Mutations in a minibinder designed against a Traorella superoxide dismutase family protein

Target, a superoxide dismutase family protein from Traorella (possibly one domain of it): MKINKKADAVCMLQGSREYRNLRAVCMLHQTNEGVLIRMNVRGFPIPNRIRCNQPIVAFHIHEGKSCTGNSRNPFADAKGHYNPNNCSHPYHAGDLGNLFINRNGSAFMSMLNDRFTVEEVLGRVMILHQDLDDFKTQPSGNSGEMIACGVIRAFTNNRPQPYSQNK

Starting binder, 64 residues: MTKEEIIQKIEDLAEHKELVTDTFLRLIKDADSKKDRKMFISWLKGFLKDFDSAIDNDLKKLEQ

This is the structural model for those sequences.
Amino acid sequence: MKINKKADAVCMLQGSREYRNLRAVCMLHQTNEGVLIRMNVRGFPIPNRIRCNQPIVAFHIHEGKSCTGNSRNPFADAKGHYNPNNCSHPYHAGDLGNLFINRNGSAFMSMLNDRFTVEEVLGRVMILHQDLDDFKTQPSGNSGEMIACGVIRAFTNNRPQPYSQNK
Amino acid sequence: MTKEEIIQKIEDLAEHKELVTDTFLRLIKDADSKKDRKMFISWLKGFLKDFDSAIDNDLKKLEQ
């Protein structure tokens, strides 16, 4: 079934210097049943020879509100995973699992998730990690370096419908 | 994949392309600087190219 509702929020994730062609856009739709998340990735670097190394990478919402950092970690200001209920990994509200990268460097993922609302996460960041989330290692699932980051933002023109003259 | 499954995949790609396009056009409309607007346009062009390539590949499968 097709959902025609415009996105309530968007996150544009840009790769670090080592992942300069990596770009992702994540659209978030608030529904009565949860948040519909639609993630699109392009430009992910692919190994020259694929056998048992086609990338699988972790995807999380972090508590931080900036994609800034330092020379050792360009996204250090992302802080830890978004965790309003003070849980252990993988039960953070921001623990969204993994993306499966296709051979052309793309990925698509859609999920309905009721562990947070769009409003809760506005201004927070999304992170792609270098490695997969193993769903057990504390605090981050042993997912490796942060390789792309974006800030979740609302649209500035998301206003109620103005008065219509067709009545 | 059956022909019907390929057609469904093309329909899904077209729907997702429409959503991504709408999202970036809203960002372009709201952009506060020429730099940001150029960035949004550049990103949209990249995603559109990928969607169109995927659709074309699936259309070619239907020629069999």

All structures and effects on binding described here are computational predictions, not measurements.

Trial 1. H16N replaces a histidine in the binder's first helix that rests against target F108. The variant is predicted to bind more strongly than the starting design, and it becomes the parent sequence. N16 keeps the F108 contact and adds a hydrogen bond to target N40, suggesting that a short amide suits the polar partner on this strand.

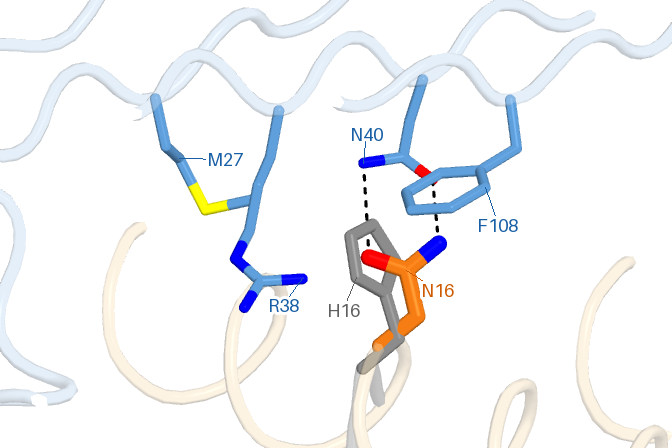
H16N near target M27, R38, N40 and F108, with the old side chain in gray, the new one in orange and target residues in blue. Dashes in these pictures mark polar contacts in a single prediction; the text goes by what most predictions agree on, which may be fewer bonds.

Trial 2. K35E reverses the charge of a second-helix lysine that has no lasting contact with the target. The binder is predicted to hold the target about as firmly, and the parent sequence stands. E35 also finds no partner, which probably explains the indifference to charge.

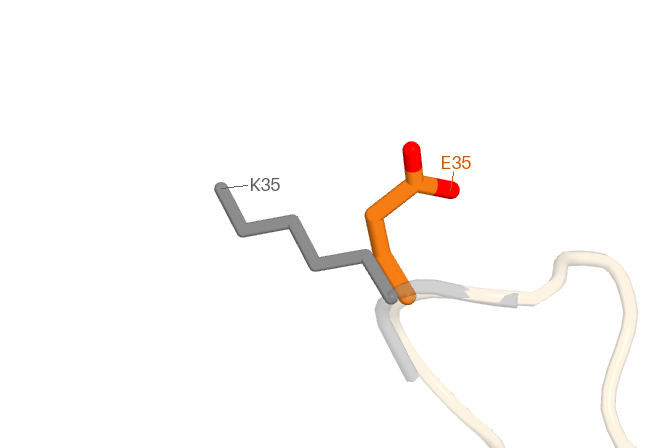
K35E, with no target residue near enough to be drawn.

Trial 3. W43K/G46I alters the second helix, where W43 lies against target M12, L13, Q14 and R23, and the G46 backbone hydrogen-bonds to target R42. This binder is expected to grip far worse, and the pair is dropped. It docks differently, with K43 forming a salt bridge to target D8 and touching F155, and I46 grazing R159. Losing the broad indole ring, adding bulk at the glycine, or both may disfavor the original pose.

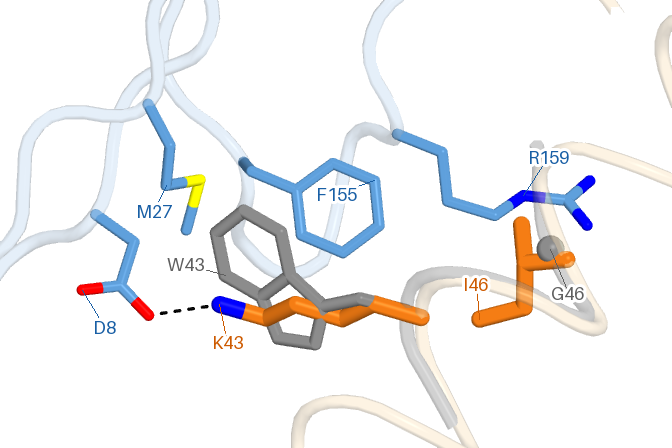
W43K/G46I with target D8, M27, F155 and R159, the parent binder superimposed on the variant's pose.

Trial 4. D30N neutralizes a first-helix aspartate that hydrogen-bonds to target N158. The variant shows predicted binding on par with the parent sequence and is not kept. N30 only brushes N158, so the hydrogen bond to this loop appears to contribute little.

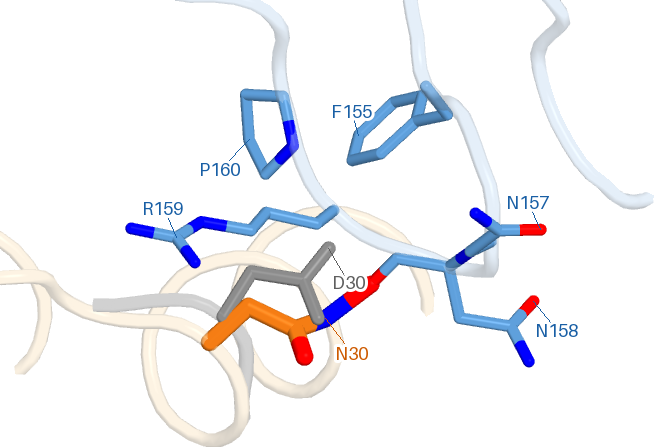
D30N beside target F155, N157, N158, R159 and P160.

Trial 5. F51L/S53E changes two second-helix residues: F51 only skims target N40, and S53 has no stable contact. The binder is predicted to hold the target more firmly, and both mutations enter the parent sequence. L51 settles against target F108 and E53 hydrogen-bonds to target N104. Binder L13 also reaches F108, and F47 gains target R23, although binder R26 now sits near the like charge of target K6. Better nonpolar cover of F108 is a plausible cause, but neither mutation is tested alone.

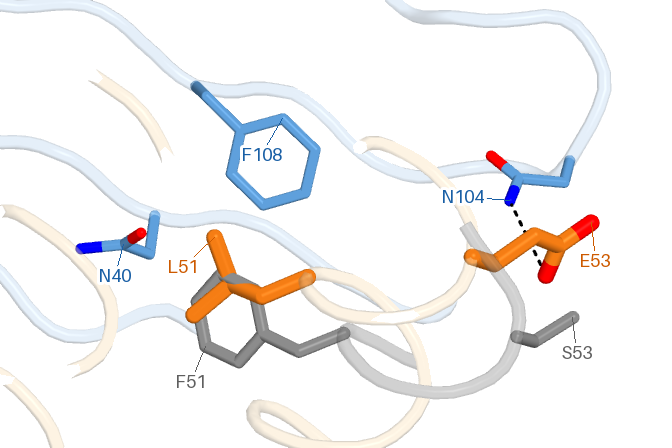
F51L/S53E with target N40, N104 and F108.

Trial 6. L13M/R26M alters the first helix, where L13 touches target F108, and R26 lies along target K6 and F155 while hydrogen-bonding to the A7 backbone. The modelled grip is far worse, and the pair is discarded. M13 makes no persistent contact and M26 retains only F155. Binder L27 gains target V10, but F47, D50 and E53 lose target R23, S106 and N104, respectively. These losses apparently outweigh any relief of repulsion from K6.

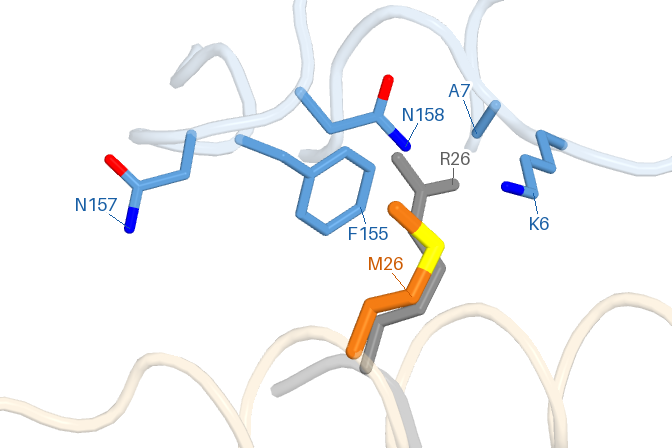
R26M with target K6, A7, F155, N157 and N158.

Trial 7. F47R replaces a second-helix phenylalanine that spans target R23, A24, V25, N40, V41 and R42. The variant is expected to bind far more weakly than the parent sequence, which is retained. No reliable binding pose emerges. Arginine probably fails to replace the ring's nonpolar packing, and it brings positive charge to a site flanked by target arginines.

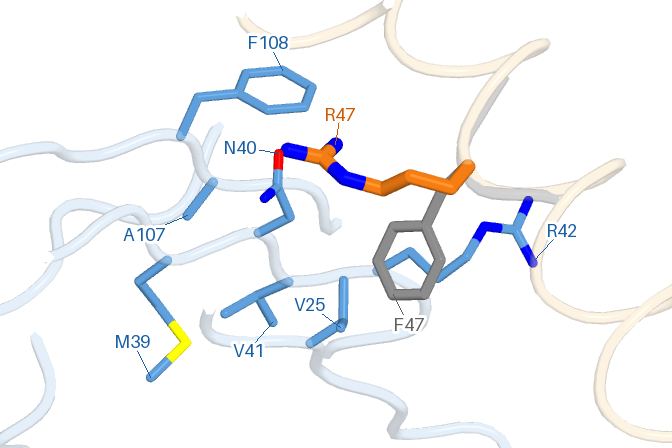
F47R overlaid on the parent's pose, with target V25, N40, V41, R42 and F108.

Trial 8. D22Q/L51I changes a first-helix aspartate that forms a salt bridge with target K6, and the leucine against target F108. The predicted hold is about as firm as before, so neither mutation is adopted. Q22 touches K6 without the charge pairing, I51 still meets F108, and binder R26 no longer crowds the charge of K6. The changes may be individually minor or may offset each other.

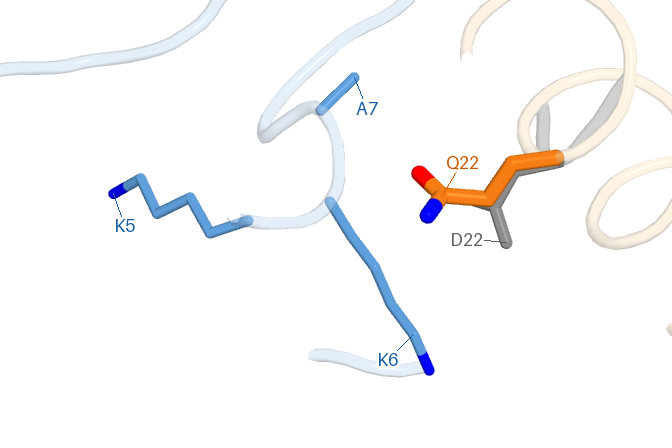
D22Q next to target K5, K6 and A7.

Trial 9. T23I/L51F replaces the first-helix threonine seated among target V10, M27 and F155, and restores phenylalanine in place of the leucine at target F108. This binder is expected to grip worse, and the parent sequence stays. I23 keeps the threonine's neighbors, and F51 touches target N40 and F108. Binder V20 and S42 gain contacts, but R26 loses its hydrogen bond to target A7 and F47 loses target R23. Either larger side chain could be nudging the helices out of place.

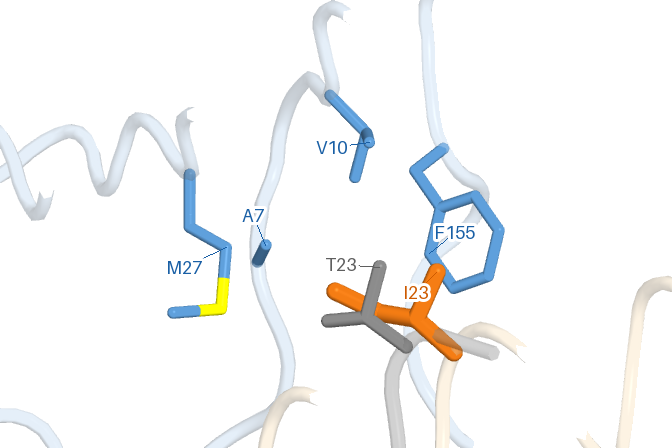
T23I among target A7, V10, M27 and F155.

Trial 10. L19D puts a negative charge in place of a first-helix leucine that touches target K5, M27, H29 and R38. The variant is predicted to bind more strongly, and it becomes the parent sequence. D19 gives up K5 but stays against the others, adding a hydrogen bond to H29 and a salt bridge to R38. Binder N16 also reaches R38, and R26 is no longer close to the charge of target K6. A carboxylate likely complements this basic, polar patch better than leucine does.

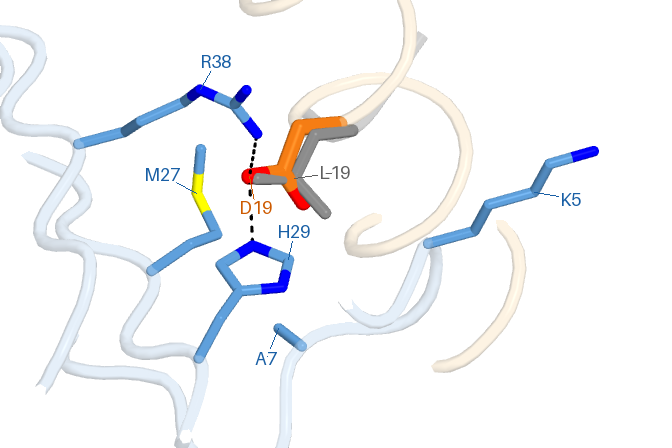
L19D with target K5, A7, M27, H29 and R38.

Trial 11. N16Q/D19E lengthens two side chains by a methylene each: N16 contacts target R38 and N40, and D19 engages target M27, H29 and R38. The binder is predicted to hold the target less firmly, and the shorter residues remain. Q16 hydrogen-bonds to target N40 and S110 but leaves R38, while E19 keeps the bonds to H29 and R38 but leaves M27. With the chemistry unchanged, looser packing or greater flexibility at one or both positions may be responsible.

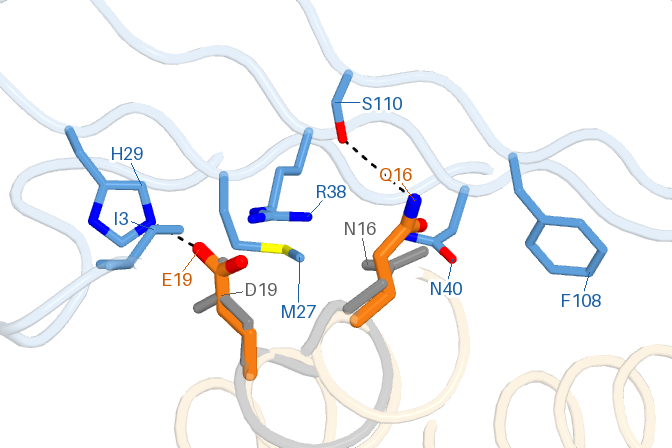
N16Q/D19E with target M27, H29, R38, N40, F108 and S110.

Trial 12. V20M extends a first-helix valine that touches target M27. The computed grip is about the same, and valine is kept. M20 reaches target V25 and N40 as well as M27, so there seems to be room here, though filling it brings no clear benefit.

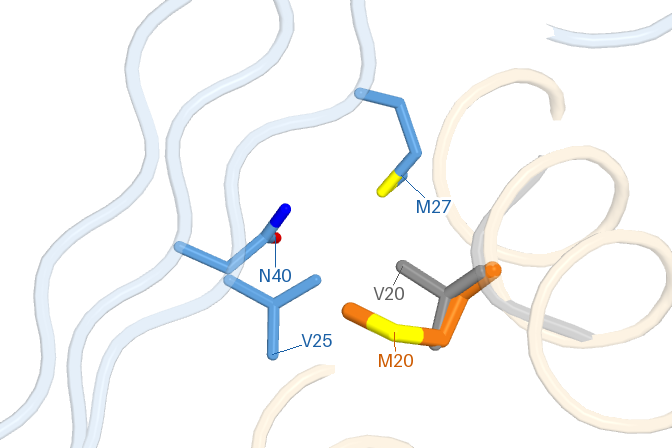
V20M with target V25, M27 and N40.

Trial 13. D36E lengthens a second-helix aspartate with no consistent target contact. The variant is expected to roughly match the parent sequence in binding and is not carried forward. E36 likewise stays out of the interface, which likely accounts for the tie.

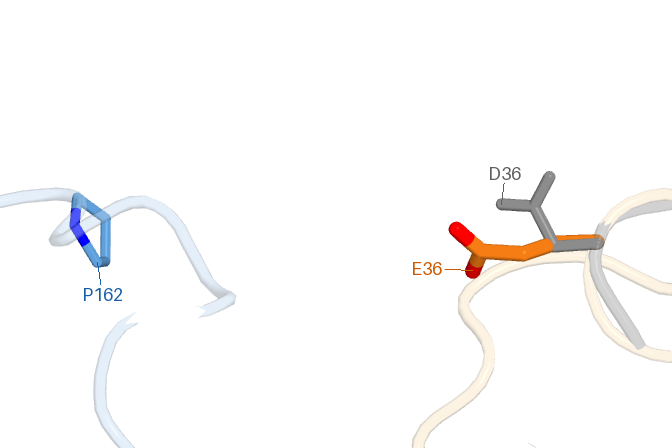
D36E with target P162.

Trial 14. F24W enlarges a first-helix aromatic residue that rests on target M12 and V25. The binder is predicted to hold the target less firmly, so phenylalanine stays. W24 keeps both partners and adds target V10, while binder W43 gains V25. The contacts do not explain the decline, although the larger ring may fit less comfortably.

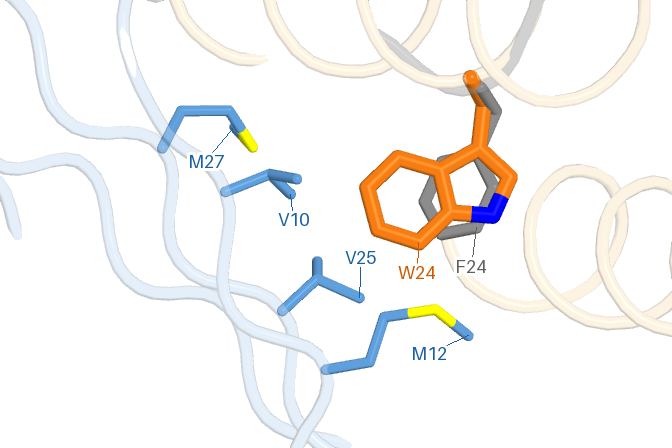
F24W with target V10, M12, V25 and M27.

Trial 15. T23L/W43F replaces the threonine among target V10, M27 and F155, and the tryptophan against target M12 and R23. This binder is expected to grip far worse, and the pair is rejected. Both new residues keep those neighbors, but binder D19 loses its packing against target H29, and R26 its hydrogen bond to target A7. That bond also disappears in trial 9, hinting that bulk at position 23 displaces the first helix, though the smaller ring at 43 may contribute too.

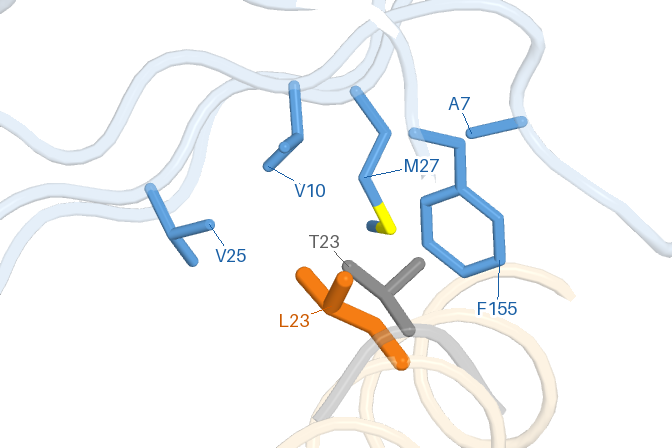
T23L among target A7, V10, V25, M27 and F155.

Trial 16. R26D/D36L reverses the charge of the arginine that contacts target K6, F155 and the A7 backbone, and makes the noncontacting D36 hydrophobic. The variant is predicted to bind more weakly than the parent sequence, which is unchanged. D26 forms a salt bridge with K6 and still touches F155, while L36 contacts nothing on the target. The A7 hydrogen bond is lost, as is the packing of binder D19 against target H29. Together with trial 6, this suggests that arginine's reach to the backbone matters more than matching the charge of K6, although neither trial isolates position 26.

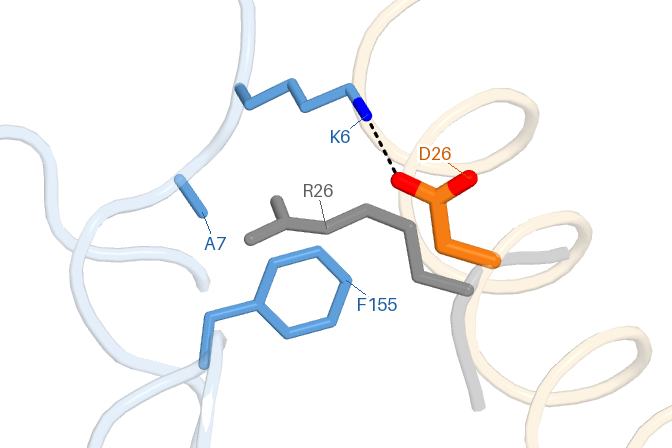
R26D with target K6, A7 and F155.

Trial 17. K35E is tested again on the current parent sequence, where K35 still lacks a regular target contact. The predicted hold is about equally firm, and lysine is retained. E35 again finds no partner, consistent with a position outside the interface.

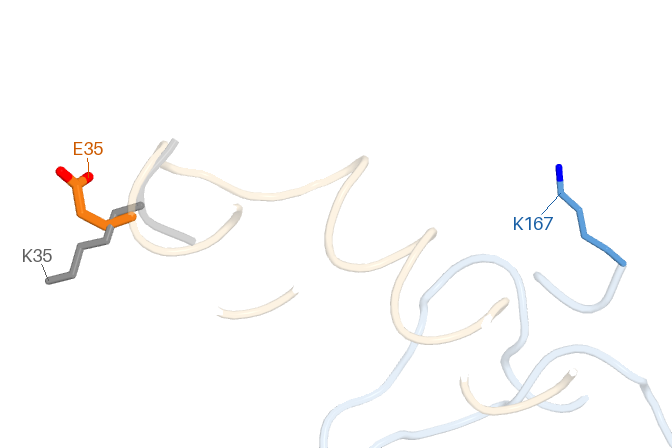
K35E with target K167.

The best design overall carries H16N/L19D/F51L/S53E. It is predicted to bind far better than the starting design, and its interface is modelled with confidence.

Final binder: MTKEEIIQKIEDLAENKEDVTDTFLRLIKDADSKKDRKMFISWLKGFLKDLDEAIDNDLKKLEQ

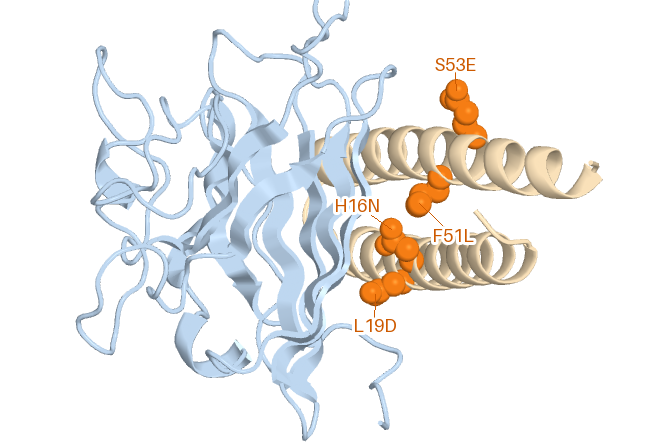
The final complex, with the target in pale blue, the binder in pale orange and side chains that differ from the start as orange spheres.

Against this target, the predictions favor two helices that cover the strands with nonpolar side chains and meet the polar residues with short, matching partners. Binder F47 lies across the strands bearing target V25 and N40, while F24, F40 and W43 gather around target M12. Phenylalanine is preferred to arginine at 47 and to tryptophan at 24. Binder L13, L51 and A54 cover target F108, and isoleucine appears tolerable at 51.

On the polar side, the best-isolated gains come from binder N16, which hydrogen-bonds to target N40, and D19, which pairs with target H29 and R38. Binder D50 and the G46 backbone engage target R42. The predictions also favor keeping T23, W43, G46 and R26 with its bond to the target A7 backbone, although these are tested only in paired mutations. E53 arrives with L51 but has no steady contact in the final model, so its value is uncertain.

The predictions argue against lengthening 16 and 19 together, adding bulk at 23 or 24, and placing positive charge at 43 or 47. The substitutions tried alone at 20, 30, 35 and 36 make little difference, and extra contacts or a new salt bridge do not by themselves ensure stronger predicted binding.